Researcher: The target is NADH dehydrogenase from Bacillota.

Target sequence: MLVITVCVGSSCHLRGSYQVIERLEELIKLYQLENKVELKASFCMENCSSGITIRIGEGGPITVFDLTELKKLFVDQVLPQIGGR

Starting minibinder: SRARVIALARRMRDEARRRFRHEPDFSAELTVEPGRIEFVFGYRRGPTSPDFLPRLFDLFFRYIVLIRAAQ

Predicted starting complex, target first:
Amino acid sequence: MLVITVCVGSSCHLRGSYQVIERLEELIKLYQLENKVELKASFCMENCSSGITIRIGEGGPITVFDLTELKKLFVDQVLPQIGGR
Amino acid sequence: SRARVIALARRMRDEARRRFRHEPDFSAELTVEPGRIEFVFGYRRGPTSPDFLPRLFDLFFRYIVLIRAAQ
Repeated sequence: MLVITVCVGSSCHLRGSYQVIERLEELIKLYQLENKVELKASFCMENCSSGITIRIGEGGPITVFDLTELKKLFVDQVLPQIGGR
Repeated sequence: SRARVIALARRMRDEARRRFRHEPDFSAELTVEPGRIEFVFGYRRGPTSPDFLPRLFDLFFRYIVLIRAAQ
């Protein structure tokens, strides 16, 4: 089970993180990974990040600046970890 | 104060767990470490009600205002 964690950061990023989570749900469904990928969201109360970040598995944080780049990021960084067959 | 932030975060966790107890595989966990207070929630990707995510984020938005004021 691969876990993708969306870091919401602060109130100023809640709407953006909501959109990121929705898009990731669409991508998981598109690639039929519902039983292989789990989404989590985190909210760090002592830090305000400059943007929305995600972590794929145990990898370091990746900042998402634009929702249109999520599919490429998913194909490039999520699918290989599933396909690390 | 940090103590007030932790108390509010625990209330948010407990309220989320109560409101969404019927959602499959919903979880809400609070981690408290030196220099880090983090709330993490997980949920099942289907069959979830279509208003689940908006309702959850509405809860988060209300508590974020309180937590920011307590810091």

Modeller: All structures and binding outcomes here are predictions, with no measurements behind them.

Researcher: What does R45K do in the binder's loop after strand 2?

Modeller: It is predicted to be tolerated, with no gain. Arginine hydrogen-bonds to the backbone of target E34 and V37. Lysine keeps the charge but gives up those bonds, resting against target I28, V37 and E38, so the bonds seem dispensable. The start remains the working design.

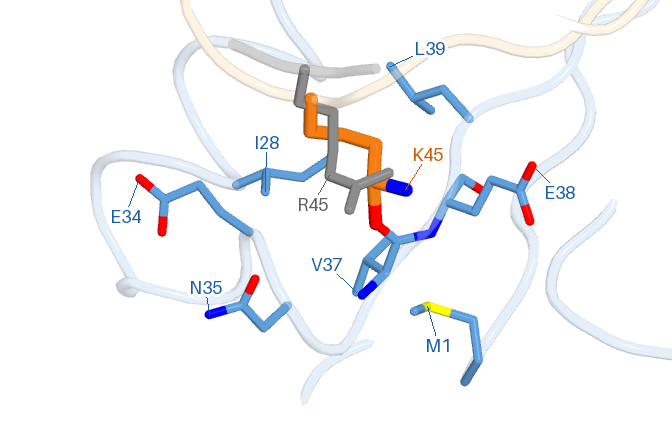
R45K near target I28, E34, V37 and E38, with the old side chain gray, the new one orange and target residues blue. These views use one predicted model apiece and draw its polar contacts as dashes; some don't hold up in repeat predictions, and the text doesn't count them.

Researcher: And P54T+F57Y, in the binder's helix 2?

Modeller: Computed binding stays about level, so neither edit is kept. Threonine loses most of proline's contact with target Y18. Tyrosine retains the ring's contacts with target L14, Y18 and I21, trades V8 for F43, and hydrogen-bonds to S17. The edits could each be neutral, or could offset each other.

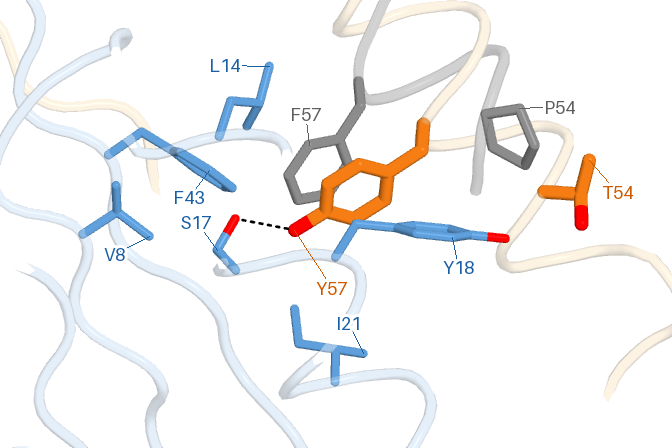
P54T+F57Y with target V8, L14, S17, Y18, I21 and F43.

Researcher: What about I67V, near the end of that helix?

Modeller: The prediction is much the same, and I67 stays. Valine is one carbon smaller but still reaches target M45, while binder F39 gains contact with target F43. Either branched hydrophobic side chain appears adequate beside the methionine.

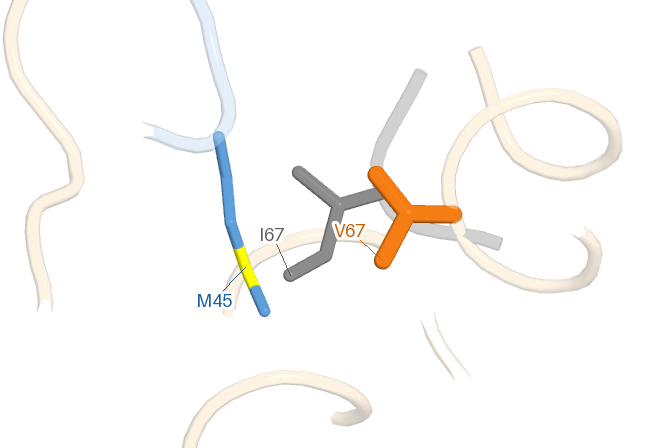
I67V beside target M45.

Researcher: How does F57W fare?

Modeller: It is about as likely to bind, by the model, and is set aside. Tryptophan covers target V8, L14, Y18 and I21 as phenylalanine does, adding contact with S17 and a hydrogen bond to the L14 backbone. This patch seems to accept a larger ring without rewarding it.

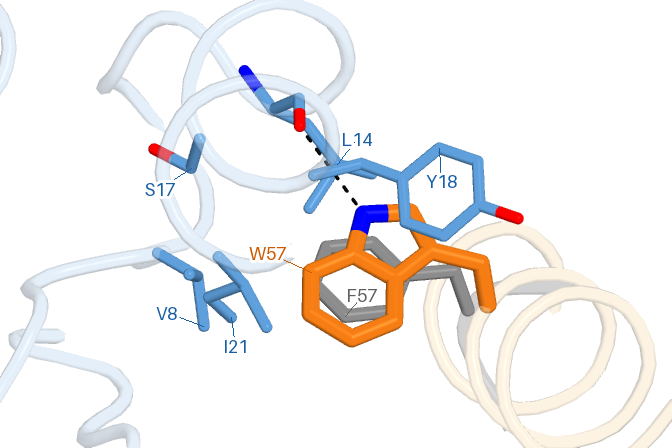
F57W among target V8, L14, S17, Y18 and I21.

Researcher: What happens with R36N, on the binder's strand 2?

Modeller: Predicted binding holds steady, and R36 stays. Both residues make a backbone hydrogen bond to target E46. A main-chain bond needs no particular side chain, which probably explains the indifference to losing the charge.

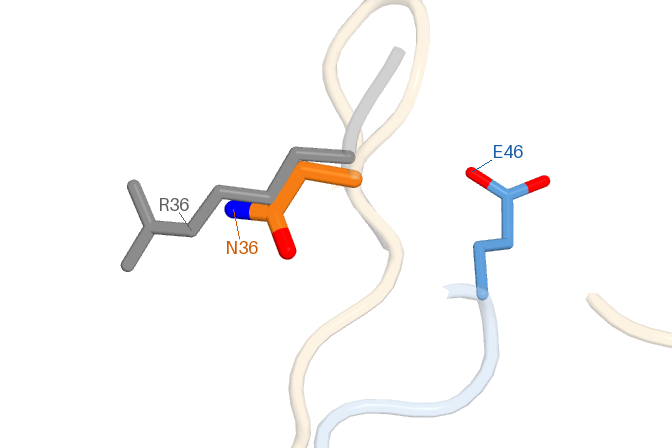
R36N beside target E46.

Researcher: And G42R, farther along the strand?

Modeller: It comes out even in the prediction and is not kept. Glycine only grazes target L39 and K40. Arginine forms a salt bridge with target E38 but also lies against the positive K40, so attraction and repulsion may cancel. Contacts elsewhere shift both ways: binder F60 meets target V8, for example, while binder A9 leaves target M45.

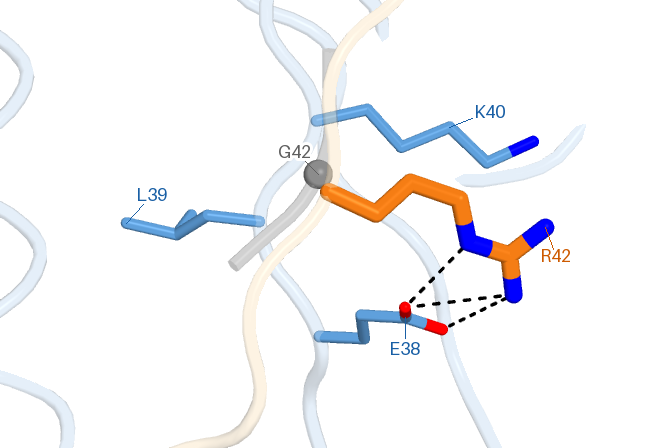
G42R with target E38, L39 and K40.

Researcher: What does V40I do on the same strand?

Modeller: It leaves computed binding about where it is, so V40 stays. Valine touches target K40 and S42, whereas isoleucine touches only S42. The extra carbon apparently finds nothing useful to fill.

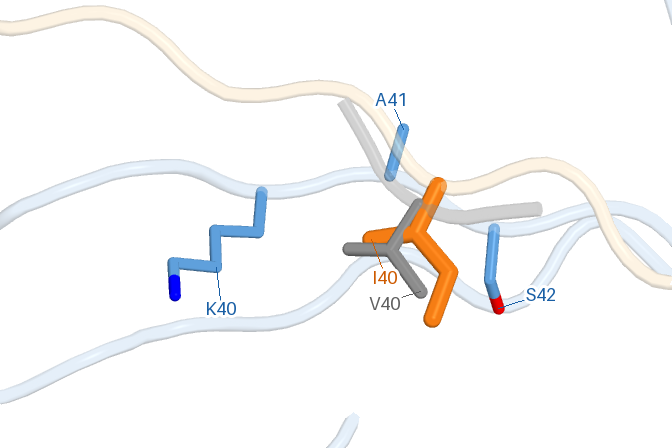
V40I with target K40, A41 and S42.

Researcher: How about R68I, in helix 2?

Modeller: The edit is predicted to be neutral and is left out. Arginine skims target G9, S10, S11 and C48, and isoleucine skims only S11. With so little contact, swapping charge for a hydrophobic group seems to matter little.

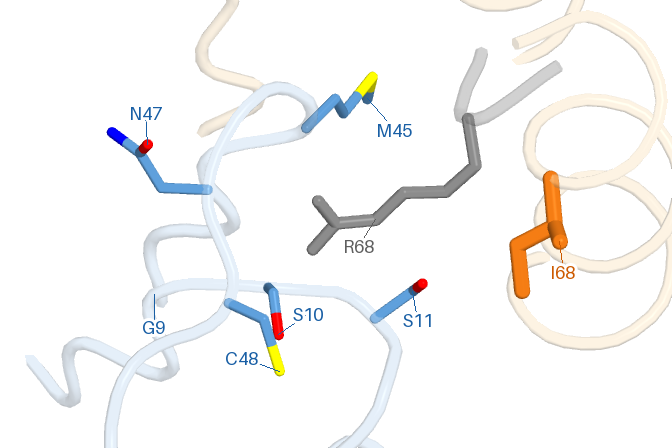
R68I near target G9, S10, S11 and C48.

Researcher: Back in the loop, what does R45P do?

Modeller: It is predicted to strengthen binding greatly. Proline gives up arginine's hydrogen bonds to the backbone of target E34 and V37 and settles against target E25, I28 and L39. Binder Y43, R44 and L53 gain contacts with target L39, M1 and E22 respectively, while binder E38 and P54 lose their packing against target S42 and Y18.

Since flexible lysine also reaches I28 without benefit, proline's ring may help by restraining the loop and presenting a compact nonpolar surface. This variant becomes the working design.

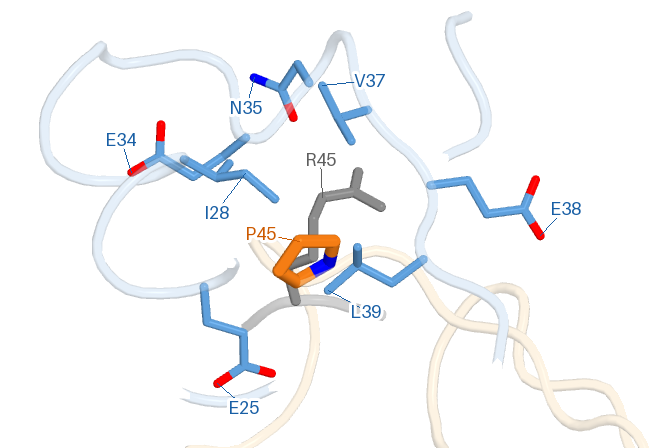
R45P with target E25, I28, E34, V37 and L39.

Researcher: What comes of F39Y+F57D, in strand 2 and helix 2?

Modeller: Computed binding goes down sharply, and both edits are dropped. Tyrosine keeps the backbone pairing with target F43 but loses contact with M45. In the working design, binder F57 lies against target L14, Y18, I21 and F43; aspartate retains only Y18, to which it hydrogen-bonds. Putting a small charged group on that hydrophobic patch is a plausible cause, though the pair does not isolate it.

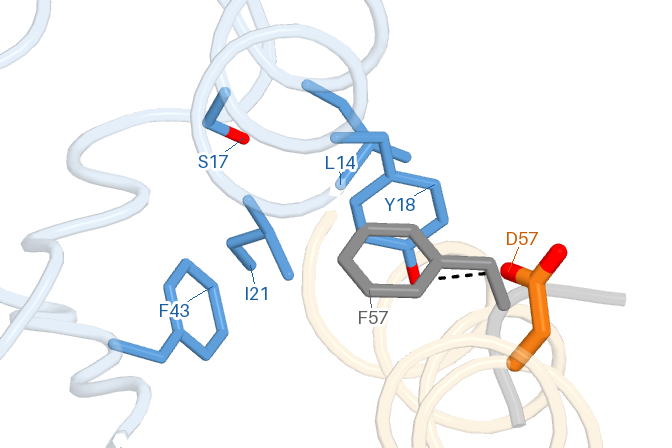
F57D with target L14, Y18, I21 and F43.

Researcher: And R2M+E38Q, in helix 1 and strand 2?

Modeller: This variant comes out behind in the prediction and is not adopted. Binder R2 forms a salt bridge with target E46, while methionine finds no lasting contact. Glutamine preserves the hydrogen bond to target S42 and adds contact with C44. The missing salt bridge is the likelier cause, but the edits come together, and contacts elsewhere with target I21 and A41 also disappear.

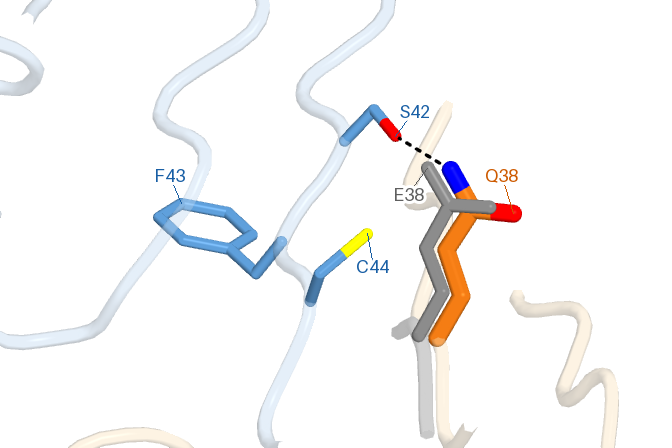
E38Q with target S42, F43 and C44.

Researcher: What does the binder's E38Y do alone?

Modeller: It is predicted to be tolerated, without displacing the working design. Tyrosine loses the hydrogen bond to target S42 and only brushes S42, F43 and C44. That bond therefore looks optional, which adds to the suspicion on R2M in the previous variant.

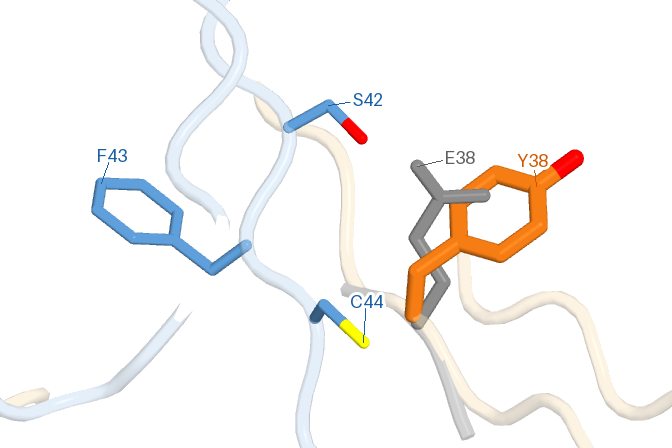
E38Y with target S42, F43 and C44.

Researcher: And V40A?

Modeller: There is little change in computed binding, and valine stays. Alanine still touches target S42. With alanine, valine and isoleucine all accepted, side-chain size seems unimportant over this range.

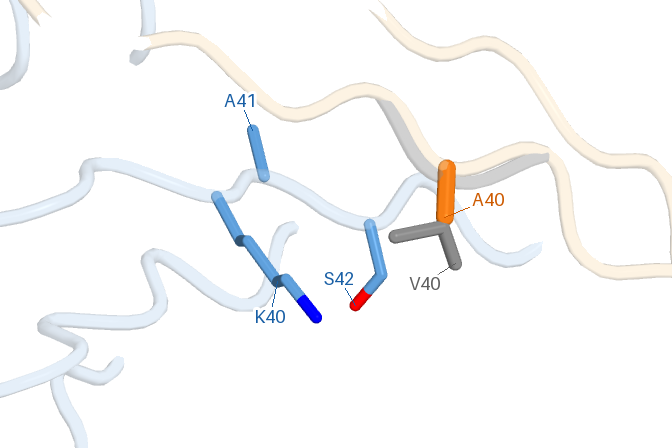
V40A with target K40, A41 and S42.

Researcher: What about G46Y, next to the binder's P45?

Modeller: The variant is less likely to bind, by the model, so G46 stays. Tyrosine leans on target E34, which glycine hardly reaches, but binder Y43 loses target I21 and binder F61 loses target R15. Glycine may permit a loop shape that a bulky residue disturbs.

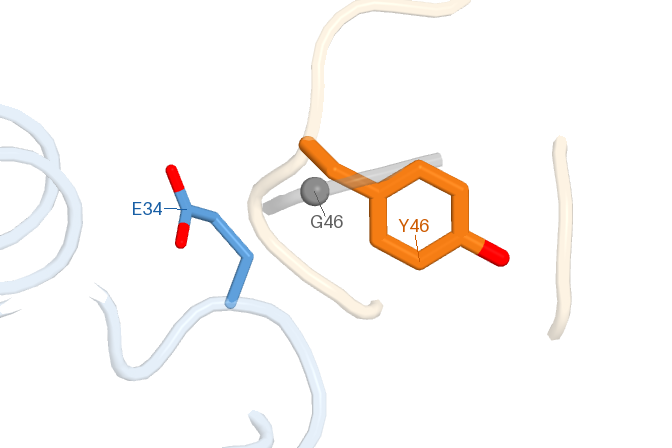
G46Y beside target E34.

Researcher: How does F39V+Y43W fare, with both edits on strand 2?

Modeller: The pair is predicted to be advantageous and joins the working design. Valine keeps the backbone pairing with target F43 but loses M45, which binder V5 now touches. Tryptophan preserves tyrosine's hydrogen bond to target E25, its backbone pairing with L39 and its packing against I21 and L39. It no longer lies against E25, but extends to target K40 and A41.

Binder F57 and F60 also gain target S17 and A41 respectively, although a few other contacts are lost. The broader ring may fit better between the target's helix and strand, but neither edit can be credited alone.

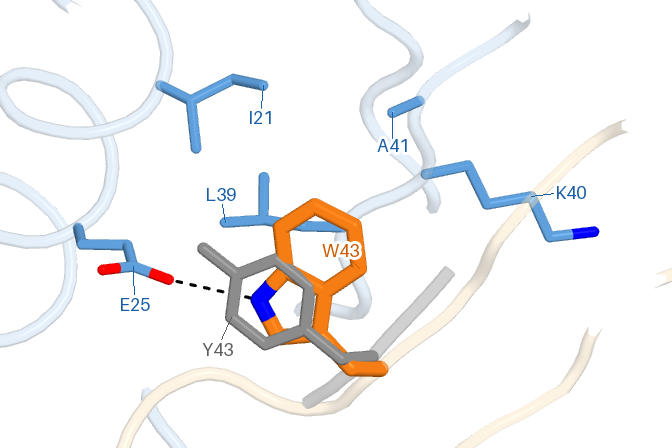
Y43W with target I21, E25, L39, K40 and A41.

Researcher: What happens at the same positions with V39R+W43R?

Modeller: They are predicted to weaken binding severely, so V39 and W43 stay. Binder R43 forms a salt bridge with target E25 but loses tryptophan's contacts with I21, L39, K40 and A41, including the backbone pairing. Binder R39 adds contacts with target F43, yet binder I37 loses both its backbone bond and its packing with target M45. Together, the long charged side chains appear to loosen both ends of the strand.

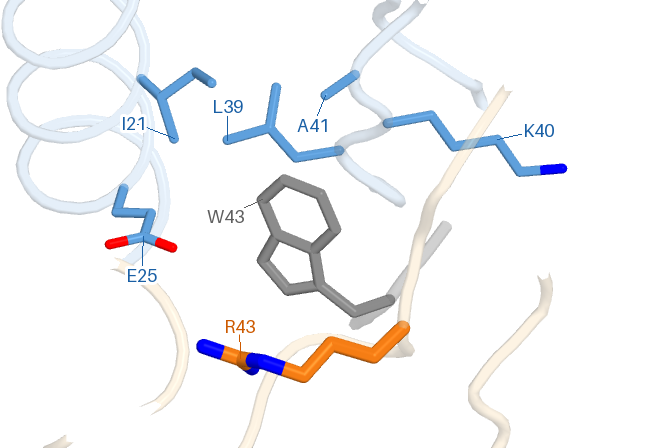
W43R with target I21, E25, L39, K40 and A41.

Researcher: And G42D?

Modeller: It is predicted to be damaging, and glycine is retained. Aspartate presses against target E38 and K40, where glycine makes little contact, and brings its negative charge close to that glutamate. Repulsion is a reasonable explanation, consistent with arginine being tolerated here earlier.

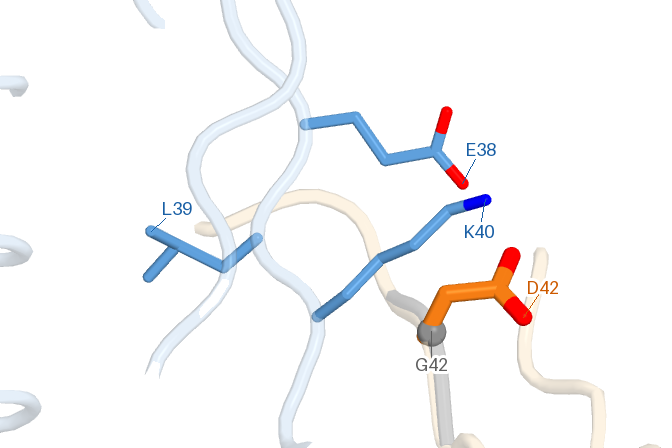
G42D with target E38, L39 and K40.

Researcher: What does P47L do in the binder's loop?

Modeller: Computed binding goes up, and the edit is carried forward. Neither proline nor leucine has a stable contact with the target. Nearby, binder P45 gains contact with target E38, perhaps through a shift in the loop, but the contacts do not really explain the gain.

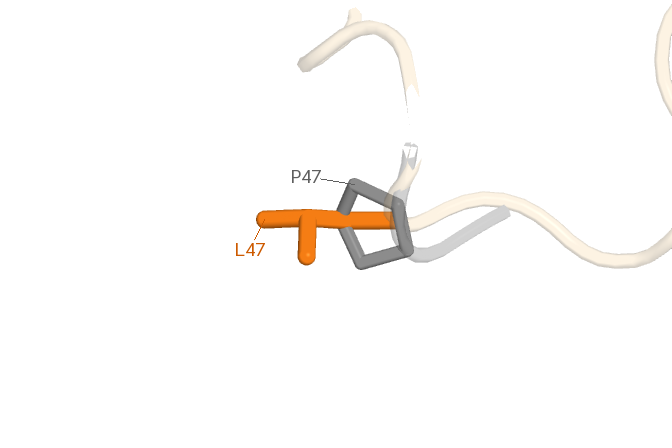
P47L, with no target residue close enough to be drawn.

Researcher: Which design ranks highest overall?

Modeller: The one carrying F39V+Y43W+R45P+P47L, which comes out far ahead of the start in the prediction and has a confidently modelled interface.

Final sequence: SRARVIALARRMRDEARRRFRHEPDFSAELTVEPGRIEVVFGWRPGLTSPDFLPRLFDLFFRYIVLIRAAQ

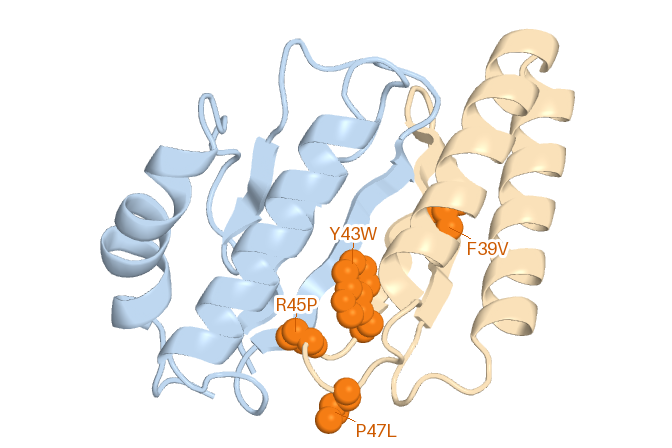
The final complex, with the target pale blue, the binder pale orange and side chains that differ from the start as orange spheres.

Researcher: What does this target want from a binder?

Modeller: The predictions favor a strand that pairs with the target's backbone, joining binder I37, V39, F41 and W43 to target M45, F43, A41 and L39 respectively. Valine at 39 together with tryptophan at 43 is the preferred combination, the ring offering both a broad nonpolar face and a hydrogen bond to target E25. In the following binder loop, they favor proline at 45, the largest gain from a single edit, with glycine at 46 and leucine at 47.

Helix 2 supplies a hydrophobic face. Binder position 57 suits an aromatic ring against target L14, Y18 and I21, flanked by binder L53, F60, F61 and I64. Binder V5, A9, I37 and I67 surround target M45, and a positive residue at binder position 2 seems worth keeping opposite target E46. Binder positions 36, 38, 40, 67 and 68 accept the single edits tried without predicted benefit.

The predictions disfavor aspartate at binder position 42 and tyrosine at 46. The steepest losses come with F39Y+F57D and V39R+W43R, both of which replace a well-packed aromatic ring with a charged side chain. In neither does a new hydrogen bond or salt bridge appear to make up for the lost packing.